User: The target is a bacterial YbhB/YbcL family Raf kinase inhibitor-like protein.

Target sequence: MKLESDAFSANGTIPSKYTCDRQDFSPPLKWDAPPTGTQSLALIVDDPDAPMGTFVHWVLYDLPTEITNLPEAVPNDATLASGGTQGKNDFGKLGYGGPCPPSGTHRYFFKLYALDRYLELASGATKEQLEAAMNGHILAAAELIGRYSRQR

Starting minibinder: QDDLDDEDDESDVGQVGEGNYSRAYQRRQLRRLKRLARMFIRLIKQVPEGSQSYEYYRIQIIRTLRAYRFVFGLRAMRRLRRKILRQLAQ

Structure prediction before any mutation:
Amino acid sequence: MKLESDAFSANGTIPSKYTCDRQDFSPPLKWDAPPTGTQSLALIVDDPDAPMGTFVHWVLYDLPTEITNLPEAVPNDATLASGGTQGKNDFGKLGYGGPCPPSGTHRYFFKLYALDRYLELASGATKEQLEAAMNGHILAAAELIGRYSRQR
Amino acid sequence: QDDLDDEDDESDVGQVGEGNYSRAYQRRQLRRLKRLARMFIRLIKQVPEGSQSYEYYRIQIIRTLRAYRFVFGLRAMRRLRRKILRQLAQ
């Protein structure tokens, strides 16, 4: 299972349109087939380089296995029309909030998980709650790293 | 100059926070947290209220205060918060 974006290469620069310097909507993502037995997908986006510890930018779970991509600008709703439920990021809001490094270049980890079940968590779960629910149910994981520094 | 100079450093070191920390650890955290607070105050004043950058810096200030409370206690955190609010009002 492999996670990619049409907007940036692995370890490449995230375009500013997906960051606090511009429109701040989510980048497009795509992945190949998850392993046999996958029942749902989950996504966590976080920044371990943030000055007060890891900053969570996106929590998304219960994605149907039929979905092999996300378009840019996923709405910050509790649920997606295609299926899937959005959790709470570290801004305290649902869905995606983009890179906003106060200084230097930060790494943003897009982490996709293939799970052997639907988790059926309500909207607004934190990263910690999602990780606890995924424990023992992860069949595969994929990672895409993007980088960003402020454009000033 | 800002009100976040080190005048209050001595009064906060040695206070019991939510953890039971050594004075050496507390001095390191005092320096780190004050530096971060000054940085985020400077940055938040450079961006429009309601912007995405403003929201990020606001959250980081709240996280800095939470960490300060954990190390030095609620009273110390409230003193730092008052100083931050005065700086933001300037």

Reply: Every structure and binding outcome here comes from computation, with nothing measured.

User: What happens with L33A, F40Y, L43A and R63S in the binder?

Reply: Predicted affinity is much lower, and the variant cannot be placed reliably. Originally, L33, F40 and L43 cover the target's P51, M52 and P102, while R63 forms a salt bridge with its D90. Shorter side chains probably give up much of this, though no single mutation can be blamed.

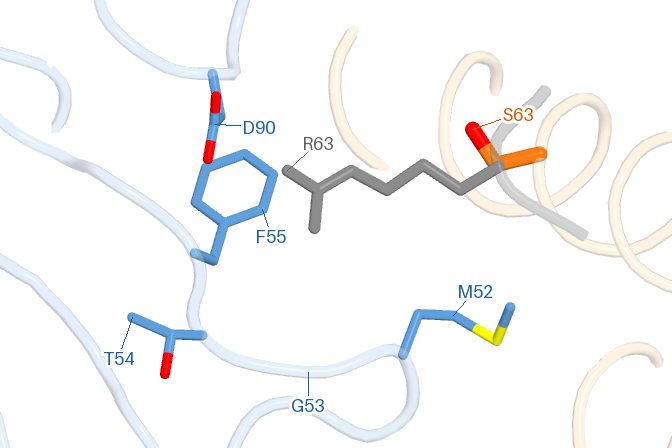
R63S, with the old side chain gray, the new one orange, and target residues including M52, F55 and D90 blue. Throughout, dashed lines are the polar contacts of just the one model drawn; some don't hold up in repeat predictions, and the text doesn't count them.

User: And R32W alone?

Reply: It sharply lowers predicted affinity. R32, in helix 2, hydrogen-bonds to the backbone of target P51. The variant's position is uncertain, but a bulky, rigid indole may be unable to reproduce that bond.

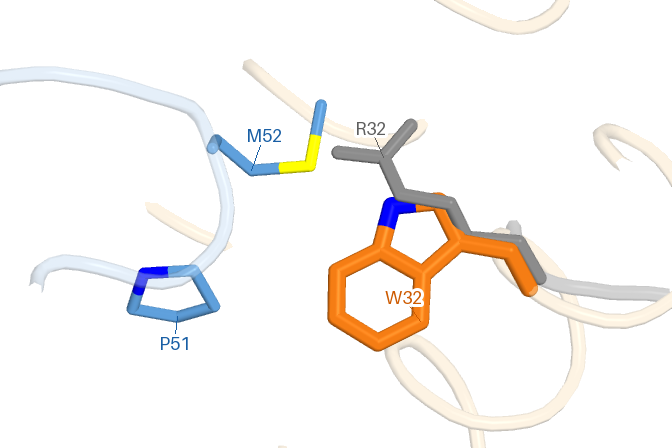
R32W beside target P51 and M52.

User: What about R32W with V47Y, Q52K and I59Y?

Reply: Predicted affinity is again far lower, with no dependable arrangement. Binder V47 has no steady contact, Q52 meets target C20 and D24, and I59 meets target F55. Since R32W is damaging alone, this says little about the others.

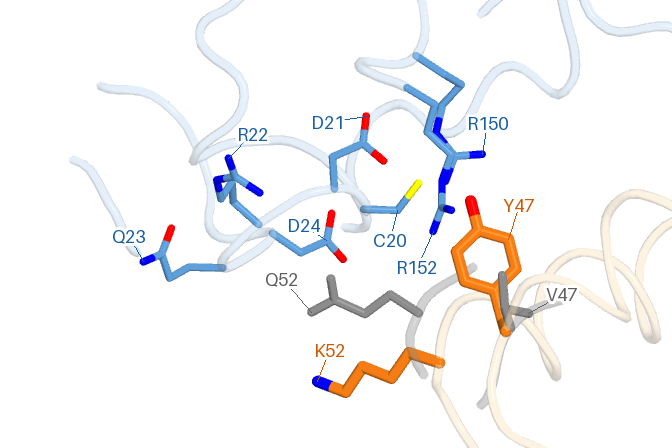
Q52K and V47Y, overlaid on the earlier pose, with target C20, D24 and R150.

User: How do Y56D and Y57T fare?

Reply: Predicted affinity falls steeply, and the binding mode is unresolved. In helix 3, Y56 nestles among target F55, F91, C100 and P102, while Y57 touches P102 and hydrogen-bonds to R150. Small polar replacements probably cannot cover this largely nonpolar surface.

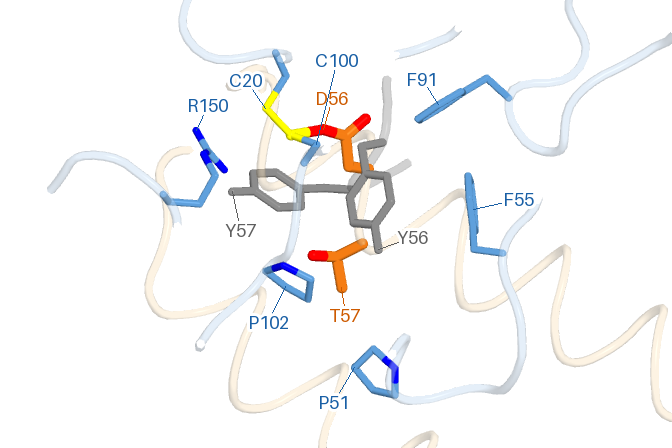
Y56D and Y57T with target F55, F91, P102 and R150.

User: What do S53K and I59F do?

Reply: They lower predicted affinity. Binder position 53 trades a hydrogen bond to target R150 for a salt bridge with D21 and contact with C20 and C100. F59 keeps target F55 and reaches D90, which binder R63 no longer rests against. The new contacts apparently do not repay the losses.

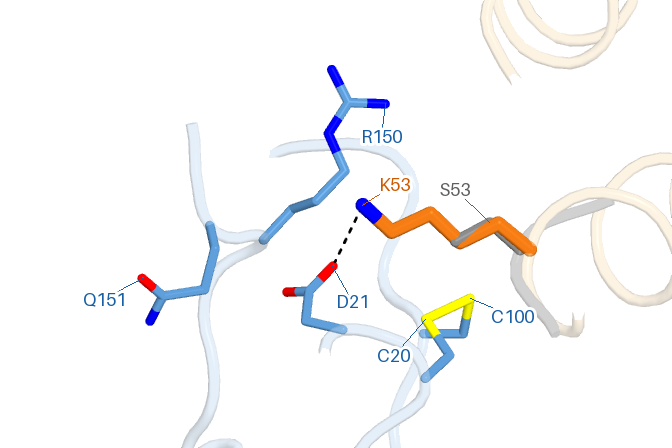
S53K near target C20, D21 and R150.

User: What about Q52E with R63Q?

Reply: Predicted affinity is much lower, without a trustworthy complex. Glutamate would put negative charge beside target D24, and glutamine cannot keep arginine's salt bridge to target D90. Either could contribute.

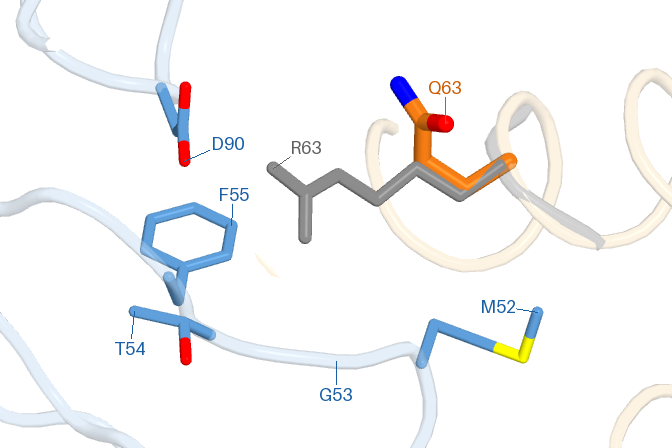
R63Q, overlaid on the earlier pose, with target M52, F55 and D90.

User: And Q52L with E55N?

Reply: The pair brings a large drop in predicted affinity and no clear placement. Binder Q52 lies against target C20 and D24, while E55 only grazes F91 and K93. Losing a negative charge near that lysine might matter, but the contacts do not settle it.

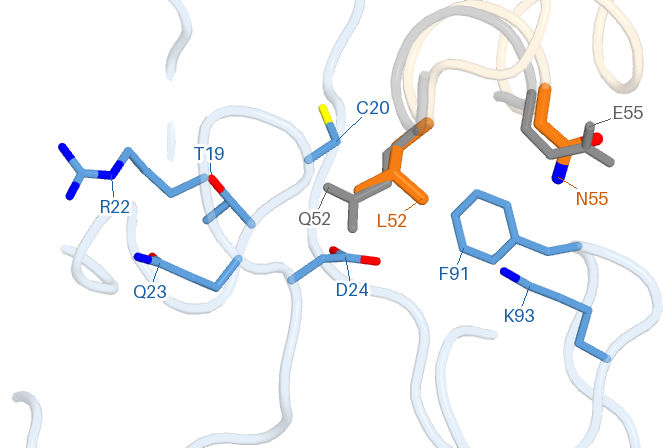
Q52L and E55N with target C20, D24, F91 and K93.

User: What does R63W do?

Reply: Predicted affinity is higher, and this becomes the working design. Tryptophan gives up the salt bridge but still lies against target M52, F55 and D90. Its broad ring plausibly suits the methionine and phenylalanine.

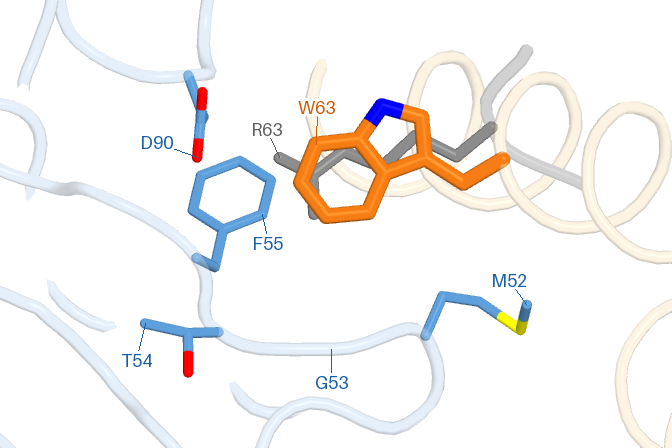
R63W with target M52, F55 and D90.

User: On that background, what about F40L, Q52W, Y57E and T64K?

Reply: Predicted affinity is far lower, and the arrangement is uncertain. The variant removes the F40 and Y57 rings from target P102, replaces Q52, which now hydrogen-bonds to target D24, and puts a charge near target M52. Their effects cannot be separated.

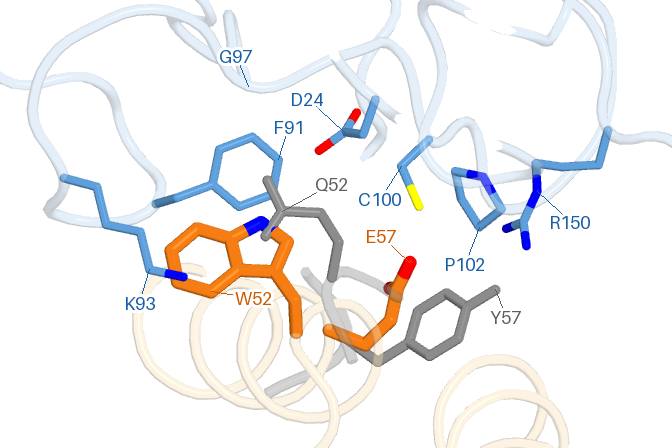
Q52W and Y57E, overlaid on the earlier pose, with target D24, P102 and R150.

User: How about Q60V and A67D?

Reply: These lower predicted affinity greatly, leaving no reliable complex. Both original residues only brush the target around M52, so lost contacts explain little. Valine's weak helix preference or aspartate near a nonpolar surface could be responsible.

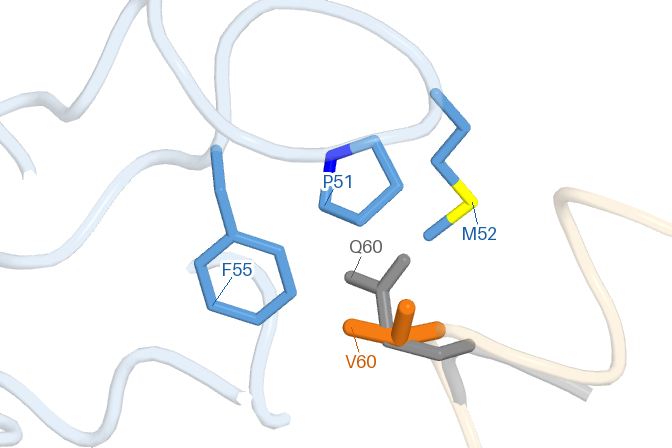
Q60V near target P51, M52 and F55.

User: And L43F, I59M, W63Y and A67K?

Reply: Predicted affinity is much lower, with the binder's position unresolved. L43 contacts target P102, I59 contacts F55 and F91, and W63 covers M52, F55 and D90. Reshaping these together, with a new charge near M52, may spoil the fit.

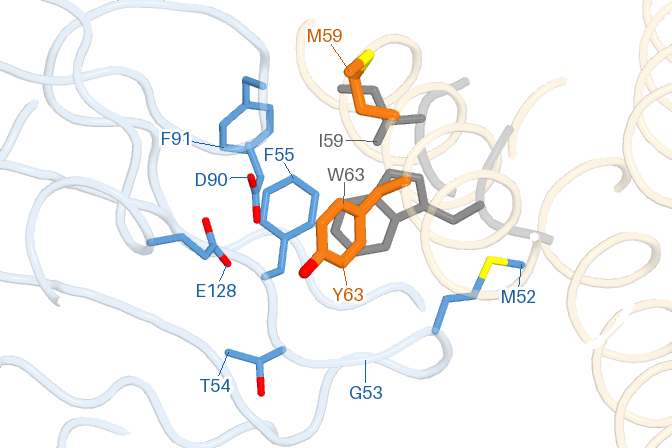
W63Y and I59M with target M52, F55, D90 and F91.

User: What happens with Q1E, V13D, I59A and W63R?

Reply: Predicted affinity is about the same, so the working design stays. Loop positions 1 and 13 make no steady contact. A59 keeps target F55 but loses F91, and R63 hydrogen-bonds to the target's T54 backbone. Binder Q52 loses its bond to D24, while binder E55 gains a salt bridge with K93. These exchanges may offset losing the tryptophan.

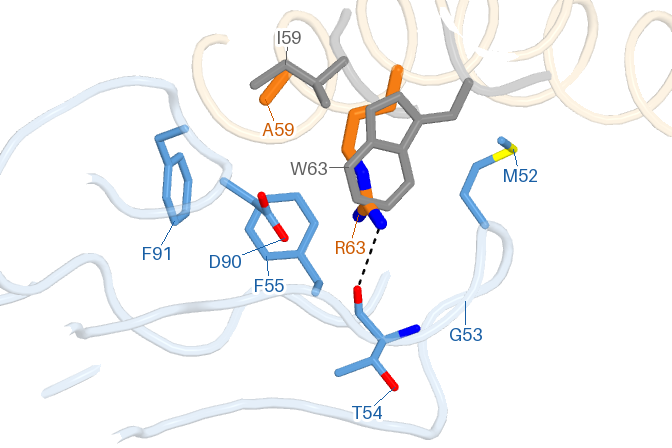
W63R and I59A with target T54, F55 and F91.

User: What about Q52L alone?

Reply: It leaves predicted affinity essentially unchanged and is not kept. Leucine loses the hydrogen bond to target D24 but still touches C20, D24 and F91, and adds G98. This casts suspicion on E55N in the earlier pair, although that variant lacks W63.

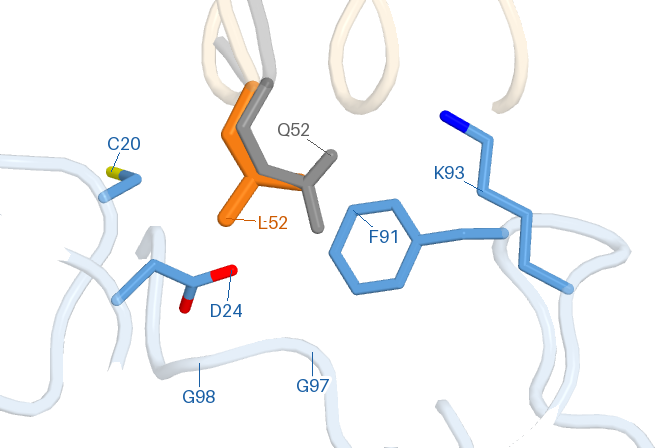
Q52L with target C20, D24, F91 and G98.

User: How do F40M and Y57W fare?

Reply: Predicted affinity drops far below the working design's, with no dependable placement. Methionine removes a ring from target P51 and P102, while tryptophan lacks the hydroxyl that probably links Y57 to target R150.

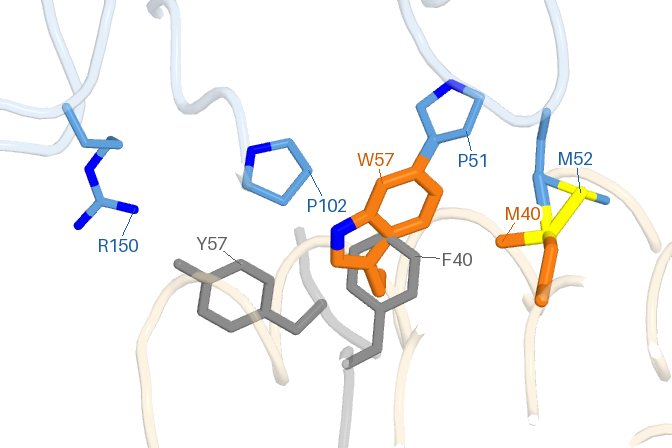
Y57W and F40M with target P51, P102 and R150.

User: And F40M with S53D?

Reply: Predicted affinity is much lower here too. D53 forms a salt bridge with target R150 and touches C100, but M40 loses target P51, and binder M39 loses P102. The salt bridge apparently cannot make up for poorer coverage of the prolines, though neither mutation is isolated.

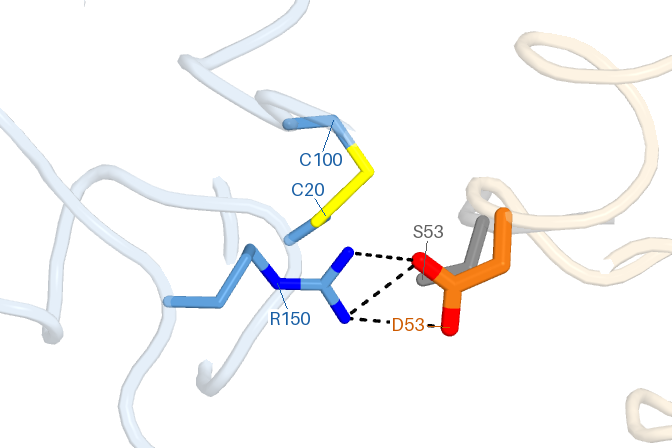
S53D with target C20, C100 and R150.

User: What do E18A and T64I do?

Reply: They raise predicted affinity, and both enter the working design. Loop position 18 has no steady contact before or after. Where T64 only skims target M52, isoleucine settles against it. That nonpolar contact is the likelier cause, though E18A may contribute.

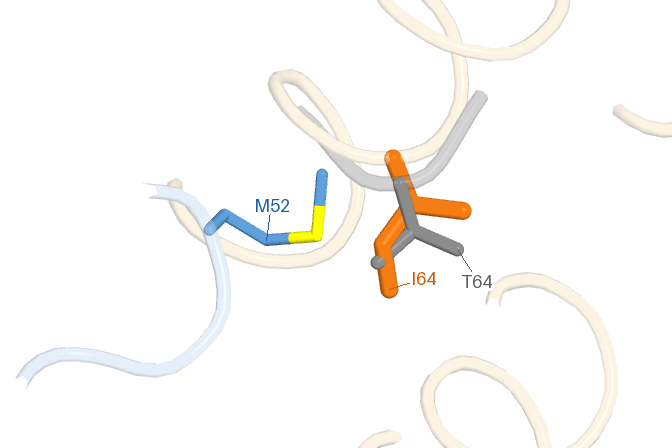
T64I beside target M52.

User: What about I59F with I64R?

Reply: Predicted affinity is far lower, and no reliable complex emerges. Arginine replaces the nonpolar partner of target M52 with a charge, while phenylalanine may crowd the space beside target F55 and F91.

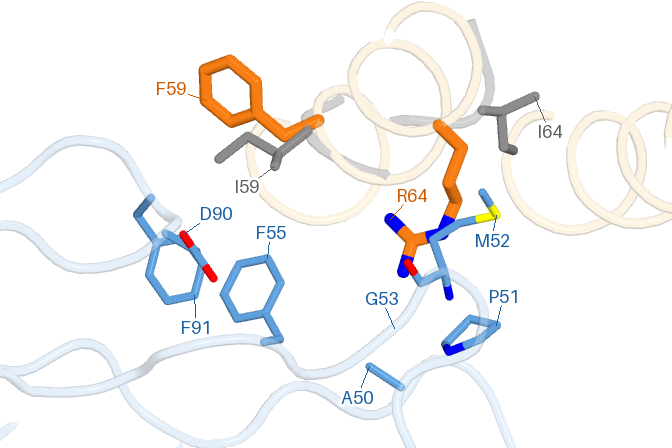
I64R and I59F, overlaid on the earlier pose, with target M52, F55 and F91.

User: And Q52L, S53A, I59V and Q60E?

Reply: Predicted affinity is higher, and all four join the working design. L52 loses the hydrogen bond to target D24 but adds G97 and G98. A53 gives up the bond to R150, V59 keeps F55 but loses F91, and E60 moves from slight to firmer contact with P51 and M52. Since Q52L alone makes little difference, the gain probably involves the others or the combination.

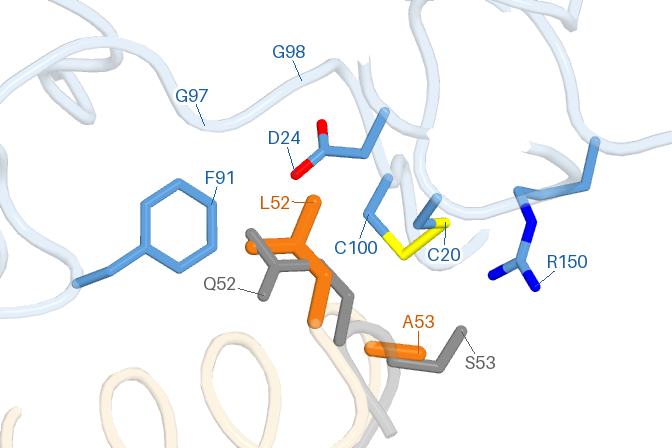
Q52L and S53A with target D24, G97, G98 and R150.

User: Which design comes out best overall?

Reply: This latest one, carrying E18A, Q52L, S53A, I59V, Q60E, R63W and T64I. Its predicted affinity is far higher than the starting design's, and its interface is modelled with confidence.

Final sequence: QDDLDDEDDESDVGQVGAGNYSRAYQRRQLRRLKRLARMFIRLIKQVPEGSLAYEYYRVEIIWILRAYRFVFGLRAMRRLRRKILRQLAQ

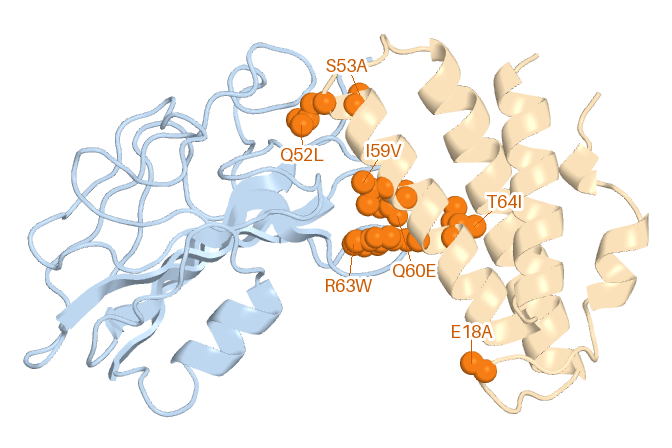
The whole final complex, with the target pale blue, the binder pale orange, and side chains that differ from the start as orange spheres.

User: So what does this target want from a binder?

Reply: The predictions favor broad, mostly nonpolar contact from two helices. In helix 2, binder L33, L36, M39, F40 and L43 cover target P51, M52 and P102. In helix 3, Y56 sits among target F55, F91, C100 and P102, and Y57 pairs ring contact at P102 with a hydrogen bond to R150. Every variant replacing F40, Y56 or Y57 has much lower predicted affinity, though always alongside other mutations.

Around target M52 and F55, the predictions favor tryptophan at binder position 63, isoleucine at 64 and a modest aliphatic side chain at 59. Position 52 accepts glutamine or leucine, 53 serine or alanine, and 60 glutamine or glutamate.

They argue against tryptophan at 32 and, less conclusively, against aromatics at 59 and charges at 52, 53, 64 or 67. An added salt bridge does not guarantee higher predicted affinity, and keeping the nonpolar surface covered appears to matter more.